# Mutations in a minibinder for a BFN domain-containing protein

An aspartate stood out among the largely hydrophobic side chains of the target site, offering a tyrosine of the starting binder a hydrogen bond and an arginine a salt bridge. It belonged to a BFN domain-containing protein from Eubacteriales, which the 94-residue minibinder met mainly through helices and a short strand.

Target sequence: MRVVVHEGNLRLRLPIPLRLASLAVNLVPEVAFVKMRESVPEPFRELLTKESFKVIVRDCVSVLRQYKGLEIVHVEAKDGTYVSIRI

Starting binder: GKNVILSPGTKFLFILFTVYNYEFLMGGKKVKLEEISDKELEEIIREIIKIGVPDASPKQVEAFVDIAMKLAHKRPEMKSYFKHFAKYLEALAQ

Predicted complex (target, then binder):
Amino acid sequence: MRVVVHEGNLRLRLPIPLRLASLAVNLVPEVAFVKMRESVPEPFRELLTKESFKVIVRDCVSVLRQYKGLEIVHVEAKDGTYVSIRI
Amino acid sequence: GKNVILSPGTKFLFILFTVYNYEFLMGGKKVKLEEISDKELEEIIREIIKIGVPDASPKQVEAFVDIAMKLAHKRPEMKSYFKHFAKYLEALAQ
């Protein structure tokens, strides 16, 4: 799994073992979640949290091994915030 | 969102977020457990992806369907949540 994060001066590119995928969610800046919440209607905004994302990633890990190269997260905002998570 | 670009994979995760938390979104109202065949479930999931992730490639669609099918079998209520969400999306499309 490859994690890419750009936020301000931060430029992170890390290969991460899939067994650590849920912990890797902590590398996603909170501002990326804020930007994603702006893209959805009000009833769904409460669901877009790091904790919800960790739970879903943890439950999907075994299945995701079959899809090397799949980009499961891609957030690109005008302020230069960029997140990409690829299996 | 108008200031954010989201990939098909991210849009699919939003679908999973919605379904995973469907009971919370319904105000804690329990969804009746239904017997749904794997064939019917696959058709439901493909329709959800067609509506919610129209920009997915055919290869991405097959990956998303496989992931959603396997996730739906982890918890007994997930199949019913997918069915209810599909009905909601169909209603919005009309």
């Amino acid at each position: 799994m490859r994690v890419v994060v750009h936020e301000g001066n931060l430029r992170l590119r890390l290969p991460i073992p899939l067994r650590l995928a849920s912990l890797a969610v902590n590398l996603v800046p909170e501002v990326a979640f804020v930007k994603m919440r702006e893209s959805v209607p009000e009833p769904f905004r409460e669901l877009l949290t790091k904790e919800s994302f960790k739970v879903i990633v943890r439950d999907c890990v075994s299945v995701l091994r079959q899809y090397k190269g799949l980009e499961i997260v891609h957030v690109e905002a005008k302020d230069g915030t960029y997140v990409s998570i690829r299996i | 969102g108008k200031n954010v670009i989201l990939s098909p994979g991210t849009k699919f995760l939003f679908i999973l977020f919605t379904v995973y938390n469907y009971e919370f979104l319904m105000g804690g109202k329990k969804v009746k457990l239904e017997e749904i065949s794997d064939k019917e479930l696959e058709e439901i999931i493909r329709e959800i992806i067609k509506i919610g992730v129209p920009d997915a490639s055919p290869k991405q669609v097959e990956a998303f369907v496989d992931i959603a099918m396997k996730l739906a079998h982890k918890r007994p209520e997930m199949k019913s949540y997918f069915k209810h969400f599909a009905k909601y999306l169909e209603a919005l499309a009309q």

All structures and binding effects came from computational prediction, and none was measured. Each mutant was made from the running best and compared with it.

## F17V

F17V, in the binder's first helix, gave a large predicted gain. The phenylalanine had rested against target L48, F53 and I56. Valine kept F53 and I56 and exchanged L48 for L47 and S52, while binder F14 also reached target F53. The ring had probably been too bulky for the helix to settle well on this hydrophobic patch. The mutation was carried forward.

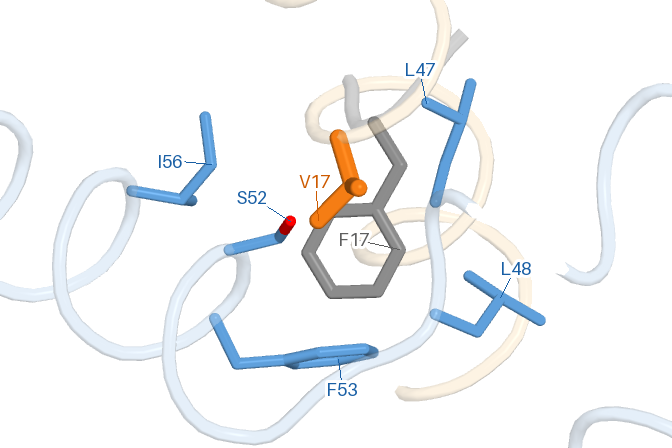
F17V, with the old side chain in gray, the new one in orange, and target L47, L48, S52, F53 and I56 in blue. Throughout, dashed lines are the polar contacts of just the one model drawn; the text counts only contacts that most of the models share.

## V4Y

Predicted affinity decreased with V4Y, in the binder's strand. Valine had touched target K35 and A77. Tyrosine kept A77, left K35 and lay against E38 and S39, hydrogen bonding to their backbone. The new bonds may not have repaid the cost of fitting a large ring beside the strand.

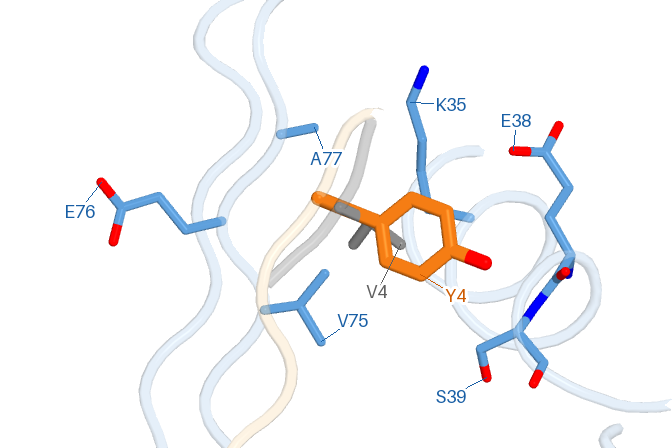
V4Y with target K35, E38, S39 and A77.

## L6H+Y88I

The mutant L6H+Y88I ranked worse. In the binder's strand, histidine gave up leucine's contact with target V75 for one with M36 and a hydrogen bond to S39, and neighboring binder S7 lost a hydrogen bond to the backbone of target H74. In the fourth helix, isoleucine failed to maintain tyrosine's contact with target F44. Either change could have been responsible.

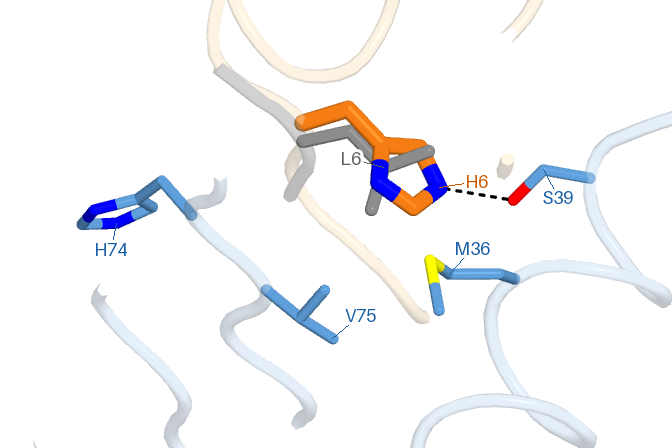
L6H with target M36, S39, H74 and V75.

## V17Y+Y20N

A large predicted loss followed V17Y+Y20N, both in the first helix. The new tyrosine formed hydrogen bonds to target S52 and the L47 backbone but left F53 and I56. Asparagine retained only target I56, whereas binder Y20 had also covered V55 and bonded to D59. A poorly fitting ring at position 17 would agree with the F17V result, although the two mutations were not tested apart.

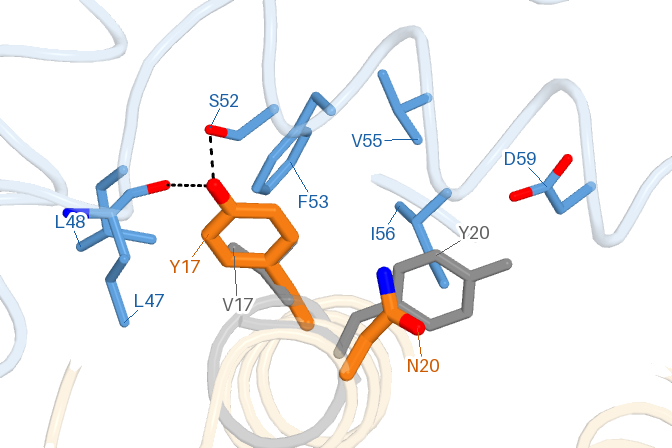
V17Y+Y20N with target L47, S52, F53, V55, I56 and D59.

## F85Y

F85Y, in the fourth helix, left predicted affinity about the same. Phenylalanine had packed against target F44, which tyrosine only grazed. Close contact from this position therefore seemed dispensable, and the running best kept F85.

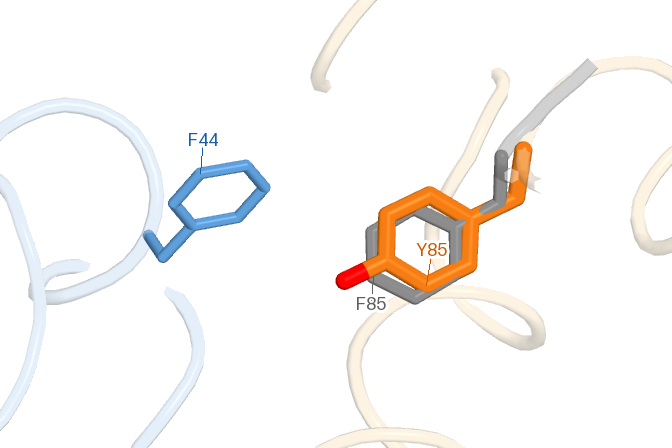
F85Y with target F44.

## L13F

The calculation was indifferent to L13F, in the first helix. Phenylalanine preserved leucine's contacts with target F53 and I72 and extended to I56 and L64, while binder S7 lost a hydrogen bond to target H74. The pocket apparently had room for a larger hydrophobic group without rewarding it, and leucine stayed.

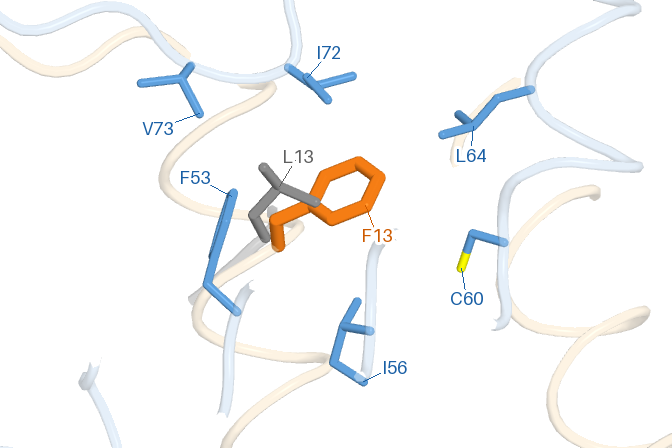
L13F with target F53, I56, L64 and I72.

## I67Y

I67Y, in the third helix, was strongly disfavored by the calculation. Isoleucine had lain against target V63 and Y67. The binder's new tyrosine kept target V63 but reached toward I56, C60 and L64, hydrogen bonding to the I56 backbone. Binder L13, V17 and Y20 each lost a contact, suggesting that the ring had intruded where the first helix packed.

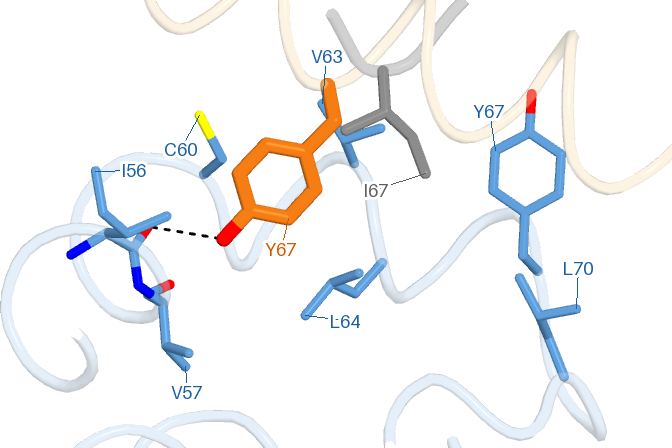
Binder I67Y with target I56, C60, V63, L64 and Y67.

## L25R

The predicted effect of L25R, in the first helix, was negative. Leucine had covered target P43 and F44, whereas arginine merely brushed L47. A charged, flexible side chain was probably a poor partner for those nonpolar rings.

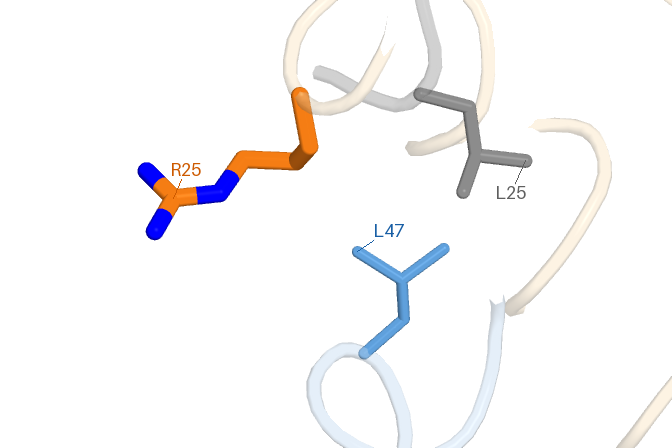
L25R with target L47, the old binder superimposed on the new pose.

## K2P

With K2P, in the loop before the binder's strand, predicted affinity increased. Lysine and proline both made only glancing contact with target K78, so the contacts did not explain the result. Proline restricts backbone motion and may have steadied the approach to the strand. K2P joined F17V in the running best.

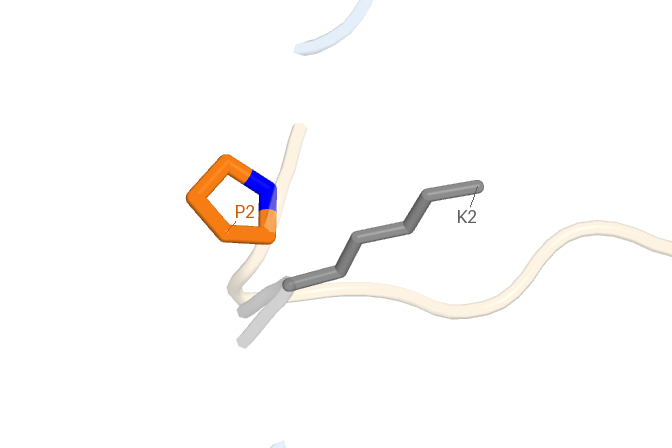
K2P, with no target residue near enough to be drawn.

## V4T+D66Y

V4T+D66Y ranked about level with the running best and was not retained. In the strand, threonine replaced valine's packing against target A77 with only light contacts. In the third helix, tyrosine lost aspartate's hydrogen bond to target Y67 but lay along V63, Q66 and Y67, bonding to Q66 in place of binder K70. The mutations may each have been neutral, or their effects may have cancelled.

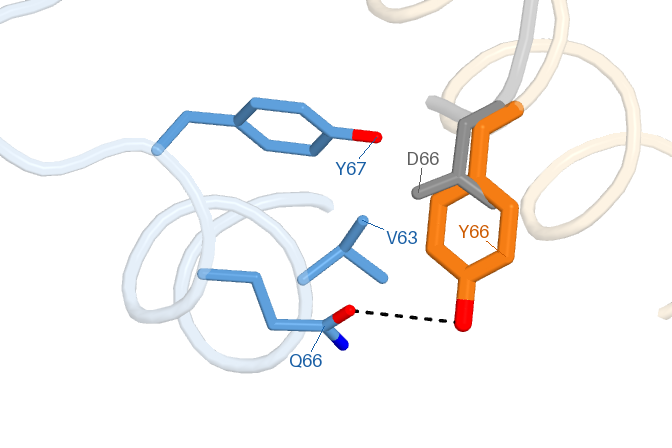
Binder D66Y with target V63, Q66 and Y67.

## L13A

L13A produced a predicted loss. Leucine had bridged target F53 and I72 from the first helix, but alanine scarcely reached F53, and binder V17 and Y20 also lost contacts. Taken with L13F, this suggested that the pocket needed a substantial hydrophobic side chain while allowing some freedom of shape.

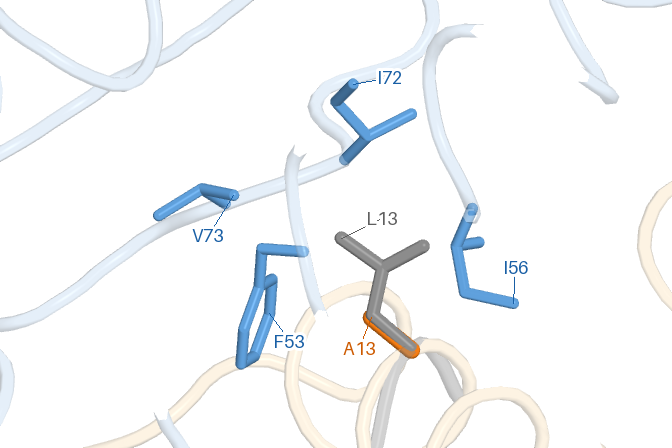
L13A with target F53, I56, I72 and V73.

## A63V

A63V, in the third helix, made no appreciable difference to the ranking. Both side chains leaned on target Y67, so the extra methyl groups appeared to add little. Elsewhere, binder K74 gained a hydrogen bond to target S62, and binder L13 parted from target F53. Alanine was kept.

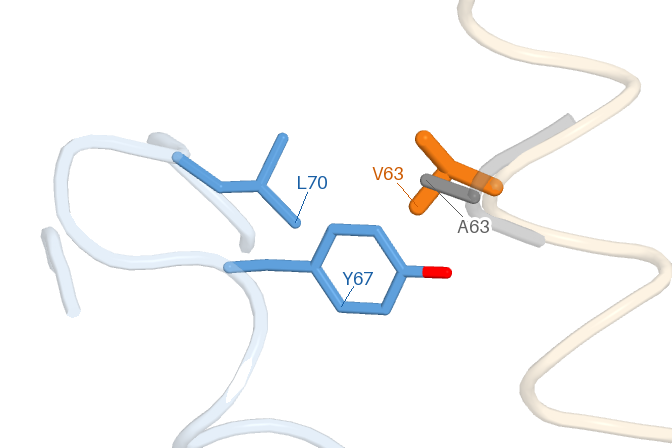
Binder A63V with target Y67 and L70.

## T10Q

Predicted affinity decreased sharply with T10Q, in the first helix. Threonine had hydrogen bonded to the backbone of target H74 and, through its own backbone, to I72. Glutamine still bonded to H74 and touched M36 and V73, but the I72 bond disappeared. So did the bonds from binder S7 to target H74 and the contact of binder L6 with target V75. The longer side chain seemed to have disturbed the pairing along the target's strand.

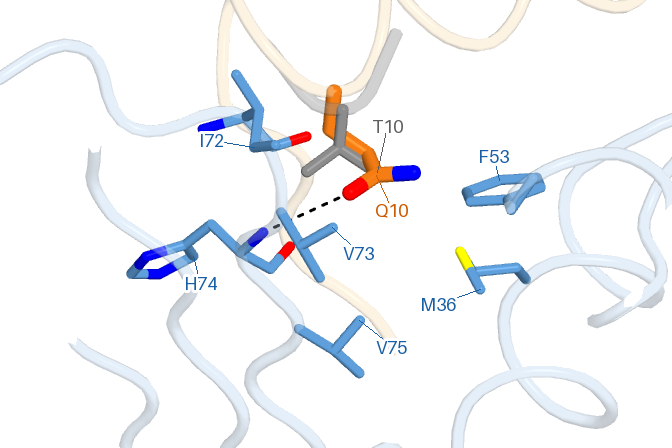
T10Q with target M36, I72, V73, H74 and V75.

## Y88F

Y88F, in the fourth helix, was neutral in the calculation. Either ring rested on target F44, implying that the hydroxyl contributed little. The running best retained tyrosine.

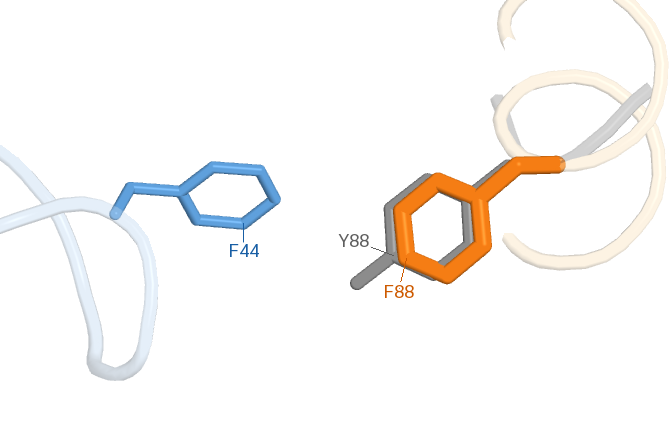
Y88F with target F44.

## R75K

Neither a clear predicted gain nor a loss came from R75K, in the loop after the third helix. Arginine had formed a salt bridge with target D59 while sitting near the like charge of R58, and lysine made no lasting contact. Attraction and repulsion may have been removed together. Arginine remained.

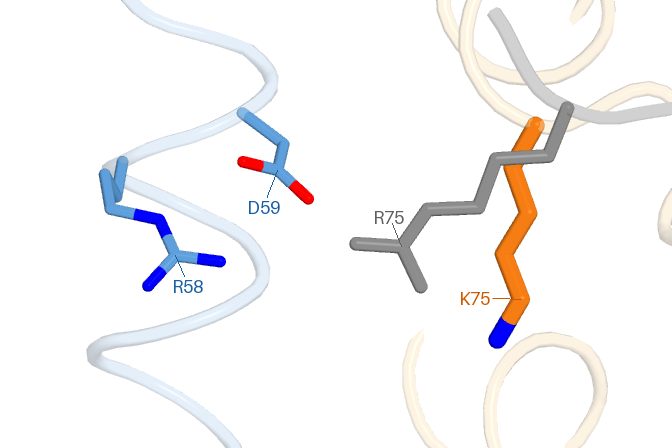
R75K with target R58 and D59.

## V4S+V17L

V4S+V17L ranked far worse. Serine in the strand lost valine's contact with target A77. Leucine in the first helix kept target S52, F53 and I56 but left L47, and binder F14 and T18 lost their contacts with target F53 and L47, respectively. Extra bulk at position 17 may again have unsettled the helix, though the serine could have shared the blame.

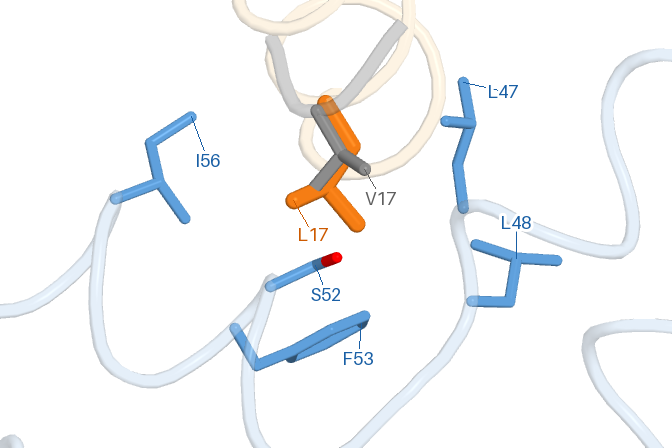
V17L with target L47, L48, S52, F53 and I56.

## F14M+F24K

F14M+F24K, both in the first helix, ranked far better and became the running best. Methionine kept the ring's contacts with target M36, L48 and F53 but not V40, while lysine stayed against L47 and left E46. Binder T10 gained target M36, binder V17 traded target L47 for L48, and binder N21 formed a hydrogen bond to target S52. Binder Y20 lost its hold on target D59. Flexible side chains may have let the helix reseat, but neither mutation could be credited alone.

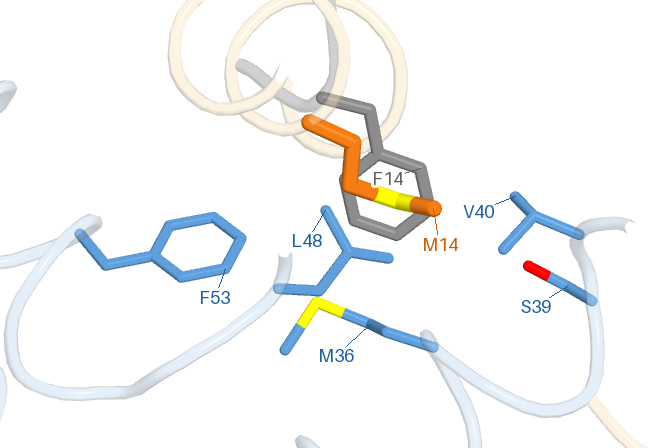
F14M with target M36, S39, V40, L48 and F53.

## The final design

The best design overall carried K2P+F14M+F17V+F24K, and its predicted affinity was far above that of the start.

Final binder: GPNVILSPGTKFLMILVTVYNYEKLMGGKKVKLEEISDKELEEIIREIIKIGVPDASPKQVEAFVDIAMKLAHKRPEMKSYFKHFAKYLEALAQ

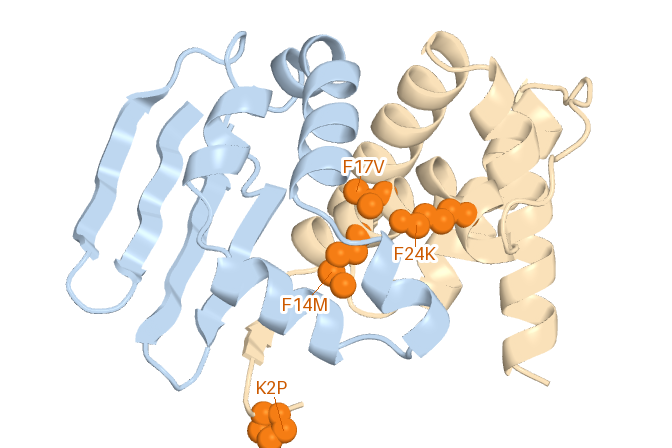
The final complex, with the target in pale blue, the binder in pale orange and the side chains that differ from the start as orange spheres.

## What the target wanted from a binder

The predictions favored a first helix whose side chains were sized to the hydrophobic surface around target L48, F53 and I56. Binder position 17 did best with compact valine, position 13 needed the bulk of leucine or phenylalanine, and position 25 preferred leucine to arginine beside target P43 and F44. Methionine at 14 and lysine at 24 were favored as a pair.

Along the target's strand, the calculation favored intact backbone pairing, supported by threonine at binder position 10, valine at 4 and probably leucine at 6, with proline at 2 just before the binder's strand. In the third helix, isoleucine at binder position 67 suited target V63 and Y67. Binder positions 63, 75, 85 and 88 tolerated conservative changes, even at the cost of the salt bridge to target D59.

The changes to avoid, by these predictions, were aromatic rings at binder position 17, tyrosine at 4 or 67, glutamine at 10, alanine at 13 and arginine at 25. New hydrogen bonds did not rescue the mutants in which a bulky side chain displaced existing packing.